# Fitting an antibody to a DUF2188 protein surface

How can an antibody grip a surface that mixes charged, aromatic and aliphatic side chains? Covering such groups displaces water, so each needs a suitable partner in return. Here the target is a DUF2188 domain-containing protein from Cupriavidus, and the binder is an antibody Fv. All structures and binding effects below are model predictions, not experimental findings.

Target: MGSNLHVVPYGNGWDVIHEGARYAESHHATQQAAISAATALARRKKVDLLVHAPDGSVRTFGCNVGPDLSAIAG

Starting binder: VH: EVQLVESGGGLVKPGGSLRLSCAASGFTFSDYEMHWVRQAPGKGLEWVSSISDSGSDTYYADSVKGRFTISRDNSGNSLFLQMNSLRVEDTAVYYCARASAIKQYGVDFYYIDNWGQGTLVTVSS VL: QSVLTQTPSASGTPGQRVTISCSGSRSLIGDNDVYWFQQFPGAAPQLLIYRNNNRPSGVPARFSGSKSDTSASLAISGLRSEDEAHYYCAADDHSRERYVFGGGTKVTVL

Structure prediction before any mutation:
Amino acid sequence: MGSNLHVVPYGNGWDVIHEGARYAESHHATQQAAISAATALARRKKVDLLVHAPDGSVRTFGCNVGPDLSAIAG
Amino acid sequence: EVQLVESGGGLVKPGGSLRLSCAASGFTFSDYEMHWVRQAPGKGLEWVSSISDSGSDTYYADSVKGRFTISRDNSGNSLFLQMNSLRVEDTAVYYCARASAIKQYGVDFYYIDNWGQGTLVTVSS
Amino acid sequence: QSVLTQTPSASGTPGQRVTISCSGSRSLIGDNDVYWFQQFPGAAPQLLIYRNNNRPSGVPARFSGSKSDTSASLAISGLRSEDEAHYYCAADDHSRERYVFGGGTKVTVL
């Protein structure tokens, strides 16, 4: 079982990065794009997804994550 | 006080090898990502290689990949750079550098915060 | 070939504001964090700015960093003779798993 995925603010956008990894899997201009990519990757890797907001709040989703998370993160 | 002391530089012919060392003190060496950065005489800085705190992950600039090997001995507080198949273009002062991490959003963000004084490598016929 | 480009030199008189620029692609600057290093003649570099605009302990407030998608800037307000040095921008390039330095800017204090 691989490391869980995080969507985090980085640079002027958002990174998709495995927990404990030095470097991101991908970078996206918007949180919505990062969540979409991370959801697909989390499903393939069978890991959970943690979506971080700039205010520090976190939402956690299982590897069978369903609907678009961007409406919740704001 | 954080200290990084490089050694092992010298004169070598093209195609030769050198092993650089960096002795670390004043901090818990095994907690830090480490880097080699070089500077050709009269030129700017060029990143060479980095290694994770445990030594499990290594990264290289394209210009040195396949020729240089970064390693560390955490019990001996030492960083190494094995340089093989040296070229004239590898002539530079080689700096050992430490990177700190700041945890934010549950992940680490790294920044180089301390440098040694460098050791000169000259590759010349 | 991702490259960070800096103007080779900048100058000012004591008390003036000097701005150093660092330009590159969005994939290098906008997509990553940018760092600045100061190097005095004959000495090793020292960290000046990390993660775009943060100063480590001991770095004077007259140094400030900023960036856009294709450019980063280091500003030195209230220029002093001890600021005469080379300044390097750098990016921690997550997409290519490497660190990239700019070519450097020599700041001369007149």
């Amino acid at each position: 079982m691989g490391s869980n995925l995080h969507v985090v603010p980085y640079g002027n956008g958002w990174d998709v990065i495995h927990e404990g990894a030095r470097y991101a899997e991908s970078h996206h201009a918007t949180q919505q794009a990062a969540i979409s990519a991370a959801t697909a990757l989390a499903r393939r890797k069978k890991v959970d997804l943690l979506v971080h907001a700039p205010d520090g709040s976190v939402r956690t989703f299982g590897c069978n994550v369903g609907p678009d998370l961007s409406a919740i993160a704001g | 006080e954080v200290q990084l002391v490089e050694s092992g530089g010298g004169l070598v012919k093209p195609g030769g090898s050198l092993r650089l060392s960096c002795a670390a003190s004043g901090f818990t060496f095994s907690d830090y990502e480490m880097h080699w950065v070089r500077q050709a005489p009269g030129k700017g800085l060029e990143w060479v290689s980095s290694i994770s705190d445990s030594g499990s992950d290594t990264y290289y600039a394209d210009s040195v990949k396949g020729r240089f090997t970064i390693s560390r001995d955490n019990s001996g507080n030492s960083l190494f750079l094995q340089m093989n198949s040296l070229r004239v273009e590898d002539t530079a002062v080689y700096y050992c550098a430490r990177a700190s991490a700041i945890k934010q959003y549950g992940v680490d963000f790294y920044y180089i915060d301390n440098w040694g004084q460098g050791t000169l490598v000259t590759v010349s016929s | 070939q991702s490259v960070l480009t800096q103007t080779p030199s900048a100058s000012g008189t004591p008390g003036q504001r000097v701005t150093i620029s660092c330009s590159g692609s969005r994939s290098l600057i906008g997509d990553n964090d940018v760092y600045w290093f100061q190097q005095f003649p004959g000495a090793a570099p020292q960290l000046l700015i990390y993660r775009n605009n943060n100063r480590p302990s001991g770095v004077p407030a007259r140094f400030s960093g900023s960036k856009s998608d294709t450019s980063a800037s280091l500003a030195i307000s209230g220029l002093r003779s001890e600021d005469e040095a080379h300044y390097y921008c750098a990016a921690d390039d997550h997409s290519r798993e490497r660190y990239v330095f700019g070519g450097g800017t020599k700041v001369t204090v007149l």

H: and L: mark the binder's heavy and light chains, and unprefixed residues belong to the target. Numbering is sequential along each chain. Each trial is compared with the parent sequence, the best design up to that point.

## The light-chain loops at Y10, R22 and Y23

Trial 1. Does L:D92Y/L:E97I enhance binding?

Prediction: No, it greatly reduces binding. In the parent's CDR-L3, L:D92 forms a salt bridge with R22 and L:E97 rests against Y23. The variant cannot be placed reliably. Tyrosine cannot supply aspartate's charge, which may contribute.

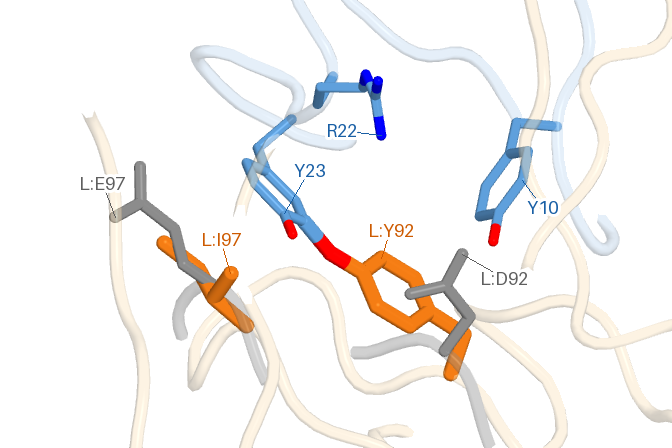
L:D92Y/L:E97I near Y10, R22 and Y23, with old side chains gray, new ones orange and target residues blue. In every panel, a dashed line is a polar contact in that particular model; some don't hold up in repeat predictions, and the text doesn't count them.

Trial 2. Does L:D31N/L:Y99E gain or lose affinity?

Prediction: It gains affinity. L:N31 in CDR-L1 hydrogen-bonds to H27, replacing a backbone-mediated bond. L:Y99 had no lasting contact, whereas L:E99 forms a salt bridge with R22, plausibly helping to offset that arginine's charge. L:H94 trades its bond to D15 for one to the A24 backbone. Both substitutions enter the parent sequence.

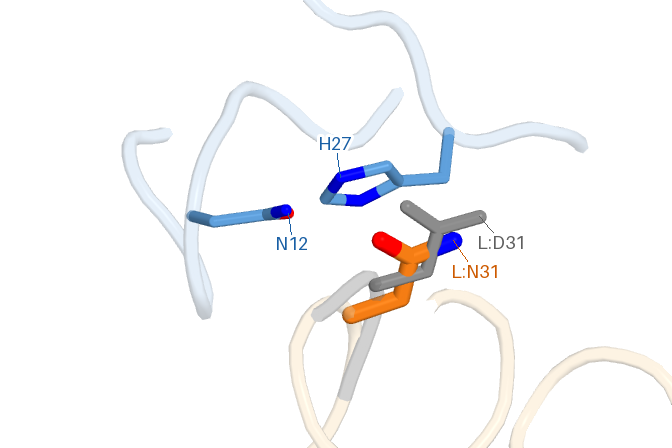
L:D31N near N12 and H27.

Trial 3. Would dropping L:H94L/L:E97Y from the panel mean missing a better binder?

Prediction: No, binding declines. L:L94 still contacts Y10 and Y23 and bonds to A24 through its backbone, while L:Y97 stays against Y23. These similar contacts leave the decline unexplained.

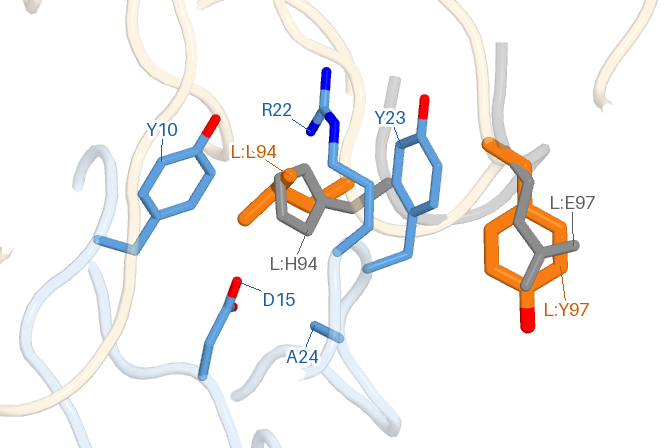
L:H94L/L:E97Y near Y10, D15, R22, Y23 and A24.

Trial 4. Does L:D33N/L:E97N enhance binding?

Prediction: No, it sharply reduces binding. L:N33 preserves the contacts with Y10, L:N97 still meets Y23, and new hydrogen bonds appear elsewhere. The contacts offer no explanation, although both substitutions remove negative charge.

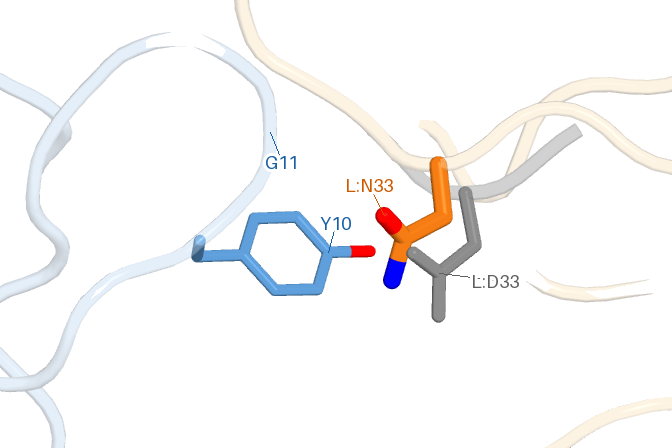
L:D33N near Y10 and G11.

Trial 5. Does L:D92E/L:D93N gain or lose affinity?

Prediction: It loses affinity. L:E92 keeps the R22 salt bridge and also reaches Y10 and Y23, while position L:93 loses a marginal Y23 contact. L:H94 releases Y23 and the A24 backbone, suggesting that the longer acid or its new neighbour unsettles the loop.

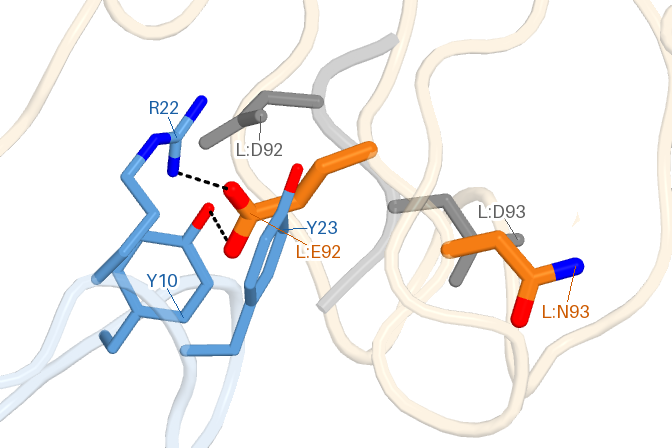
L:D92E/L:D93N near Y10, R22 and Y23.

## CDR-H3 and the light-chain loops

Trial 6. Would dropping H:Q104K/H:Y105T/L:N32R/L:R98M mean missing a better binder?

Prediction: Yes, it binds better. L:N32 only grazed Y10, but L:R32 lies against it and forms a salt bridge with D15. H:T105 gives up the tyrosine's contacts with V8, P9 and H52, and positions H:104 and L:98 remain peripheral. The binder shifts and loses its bonds to N12. The new charge pair may outweigh these losses, though its effect is not isolated. All four substitutions carry forward.

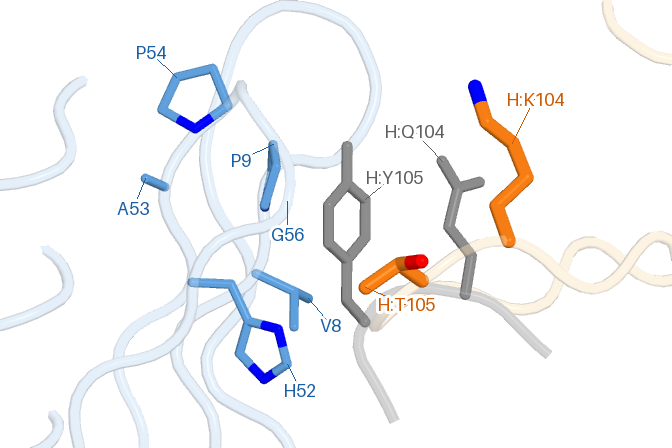
H:Y105T/H:Q104K near V8, P9, H52, P54 and G56.

## Both chains around R22

Trial 7. Does H:Y110F/L:D92Y/L:E97S/L:E99L enhance binding?

Prediction: No, binding falls steeply, and no dependable complex emerges. In the parent, H:Y110 flanks R22 while L:D92 and L:E99 pair with its charge. Removing both acids probably leaves the arginine poorly compensated.

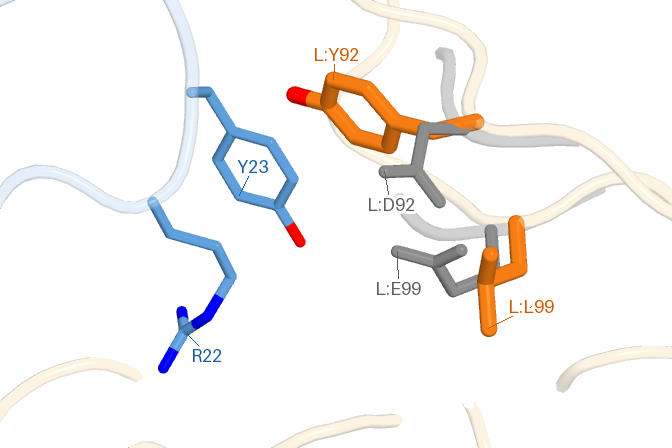
L:D92Y/L:E99L near R22 and Y23.

Trial 8. Does H:E33F/H:Y59D/L:D92Y/L:M98I gain or lose affinity?

Prediction: It loses a great deal, and its placement is uncertain. H:E33 in CDR-H1 and L:D92 both formed salt bridges with R22, and H:Y59 in CDR-H2 covered R22 and Y23. An aspartate at H:59 apparently cannot make up for these losses.

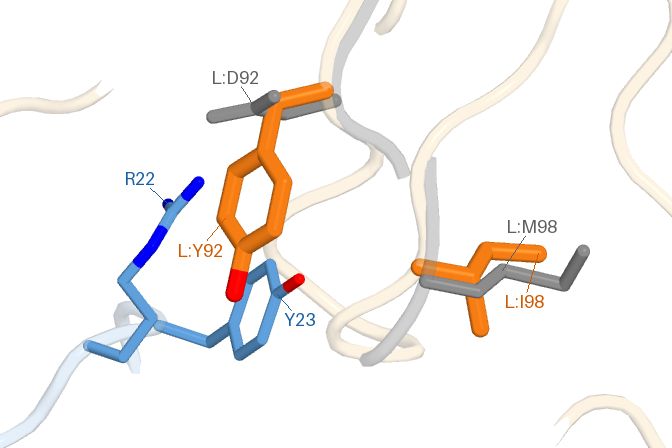
L:D92Y/L:M98I near R22 and Y23, with the variant overlaid on the earlier design's pose.

## From Y10 and D15 across to R22

Trial 9. Would dropping H:F109I/L:R32M mean missing a better binder?

Prediction: No, binding declines greatly. Both new side chains still contact Y10, but the D15 salt bridge disappears, as does a hydrogen bond from L:D33 to Y10. Nonpolar contact alone seems insufficient, although losing the H:F109 ring could also matter.

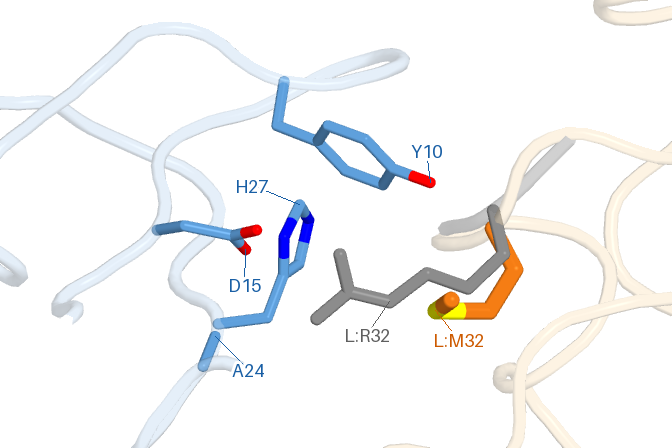
L:R32M near Y10, D15, A24 and H27.

Trial 10. Does H:E33R/H:Y59Q/L:R32G/L:E97L enhance binding?

Prediction: No, it severely reduces binding, leaving no trustworthy structure. A positive charge replaces an acidic partner of R22, and glycine offers D15 no side chain. Either could hurt, as could the changes beside Y23.

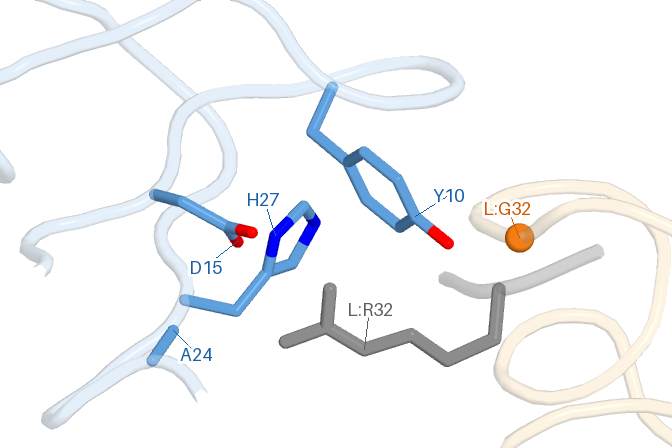
L:R32G near Y10, D15, A24 and H27.

Trial 11. Does H:F109Y/H:Y110S/L:D92Y/L:E99Y gain or lose affinity?

Prediction: It loses much affinity, and its binding mode is unresolved. The ring beside Y10 gains a hydroxyl, while R22's neighbours lose an aromatic ring and their light-chain salt bridges. Added tyrosines appear to be poor replacements for those acids.

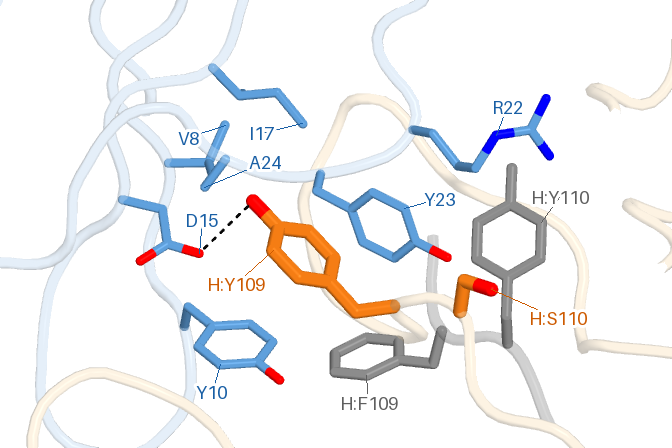
H:F109Y/H:Y110S near V8, Y10, D15, I17, R22 and Y23.

Trial 12. Would dropping H:G106R/L:R32A mean missing a better binder?

Prediction: No, it binds far more weakly. H:G106 only brushed V8 and H52, whereas H:R106 contacts H6 and forms a salt bridge with E19. L:A32 loses D15 and scarcely reaches Y10, and the binder shifts. The new salt bridge does not seem to repay these changes.

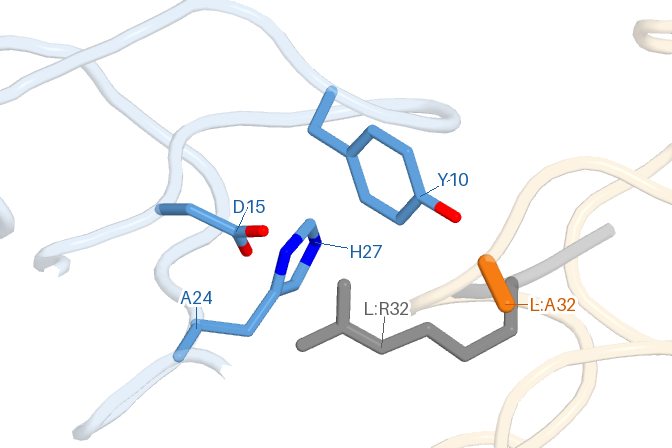
L:R32A near Y10, D15, A24 and H27.

## The stretch from R22 to H27

Trial 13. Does H:Y110I/L:H94Y enhance binding?

Prediction: No, it reduces binding. L:Y94 extends to S26 and H27, bonding to the H27 backbone instead of A24's, and H:I110 still contacts R22. However, L:D92 loses its R22 salt bridge and L:D33 a bond to Y10. The wider footprint may come at their expense.

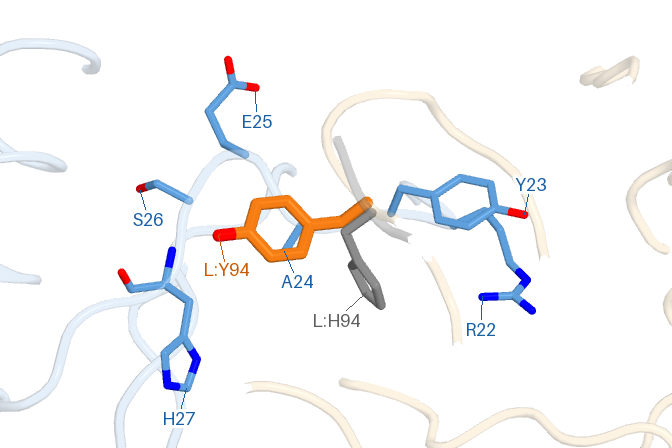
L:H94Y near R22, Y23, A24, S26 and H27.

Trial 14. Does H:E33R/L:N31F/L:R32I/L:H94K gain or lose affinity?

Prediction: It loses affinity heavily and has no reliable fit. The parent's partners for R22, H27, D15 and A24 all change together. Repulsion near R22 and an unpaired D15 are plausible causes.

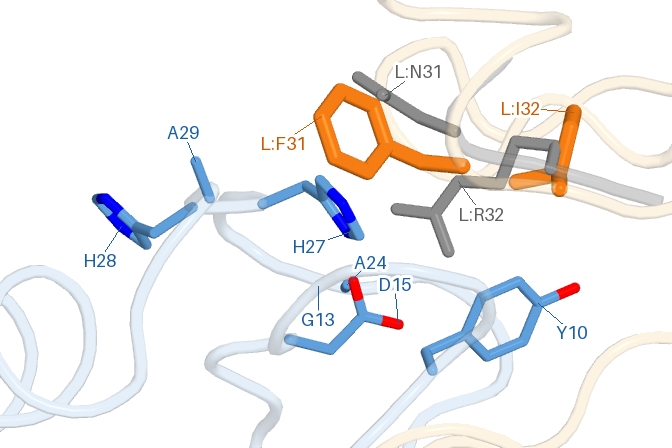
L:R32I/L:N31F near Y10, D15, A24 and H27, with the variant overlaid on the earlier design's pose.

## The heavy-chain loops and neighbouring light-chain positions

Trial 15. Would dropping H:Y59F/H:D108N mean missing a better binder?

Prediction: Yes, it binds better. H:F59 keeps the contacts with R22 and Y23, so the hydroxyl looks dispensable. H:D108 had no stable contact, and H:N108 just reaches A21. Nearby, H:K104 and H:F109 meet V8, and H:G106 forms a backbone hydrogen bond with G20. Removing the charge may let CDR-H3 settle closer, though neither substitution is tried alone. Both join the parent sequence.

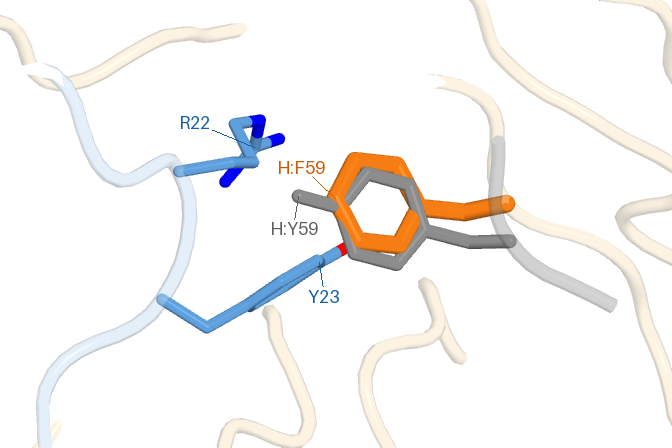
H:Y59F near R22 and Y23.

Trial 16. Does H:T105L/H:N108T/L:N31H/L:D92N enhance binding?

Prediction: No, it greatly reduces binding, and the complex is poorly defined. The replaced heavy-chain residues made only faint contacts, and L:N31 lay against H27. L:N92 resembles aspartate in shape but lacks the charge to pair with R22, a likely contributor.

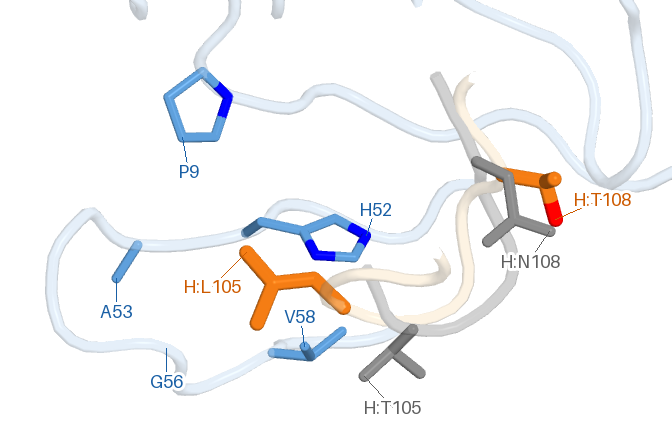
H:T105L/H:N108T near P9, H52, A53, G56 and V58.

Trial 17. Does H:Y110L/L:E99R gain or lose affinity?

Prediction: It suffers a large loss. H:L110 still contacts R22, but L:R99 puts a positive charge beside it, replacing a salt bridge and a hydrogen bond to Y23. CDR-H3 also loses contacts with H6, V8 and G20. Charge repulsion is a likely cause, though not an isolated one.

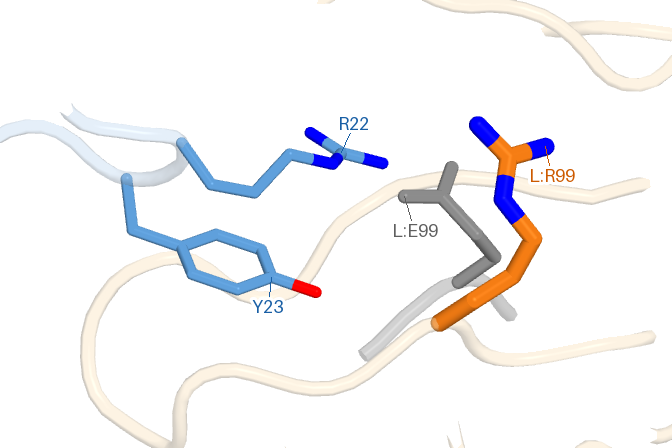
L:E99R near R22 and Y23.

## What this target wants

The best design comes from trial 15 and is predicted to bind far better than the start, with a confidently modelled interface. It carries H:Y59F/H:Q104K/H:Y105T/H:D108N and L:D31N/L:N32R/L:R98M/L:Y99E.

Final binder: VH: EVQLVESGGGLVKPGGSLRLSCAASGFTFSDYEMHWVRQAPGKGLEWVSSISDSGSDTFYADSVKGRFTISRDNSGNSLFLQMNSLRVEDTAVYYCARASAIKKTGVNFYYIDNWGQGTLVTVSS VL: QSVLTQTPSASGTPGQRVTISCSGSRSLIGNRDVYWFQQFPGAAPQLLIYRNNNRPSGVPARFSGSKSDTSASLAISGLRSEDEAHYYCAADDHSREMEVFGGGTKVTVL

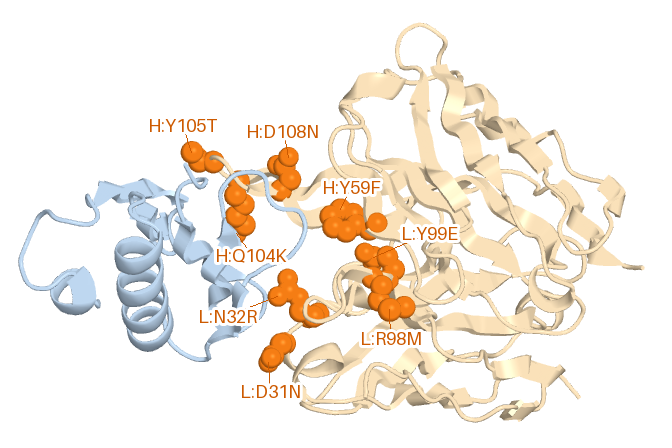
The final complex, with the target pale blue, the binder pale orange and side chains that differ from the start as orange spheres.

The predictions favor surrounding R22 with acids at H:33, L:92 and L:99, flanked by aromatic rings at H:59 and H:110. At L:32 they favor arginine, which both covers Y10 and pairs with D15, while L:D33 and H:F109 also hold Y10. The best design keeps L:H94 and L:E97 against Y23, L:N31 beside H27, and H:V107 against H6, V8 and I17, with an uncharged residue at H:108.

The predictions disfavor removing R22's acidic partners, placing positive charge beside it, or making L:32 small or nonpolar. Extra contacts do not reliably compensate for lost charge pairs. Because every trial combines substitutions, these preferences remain inferences about individual positions.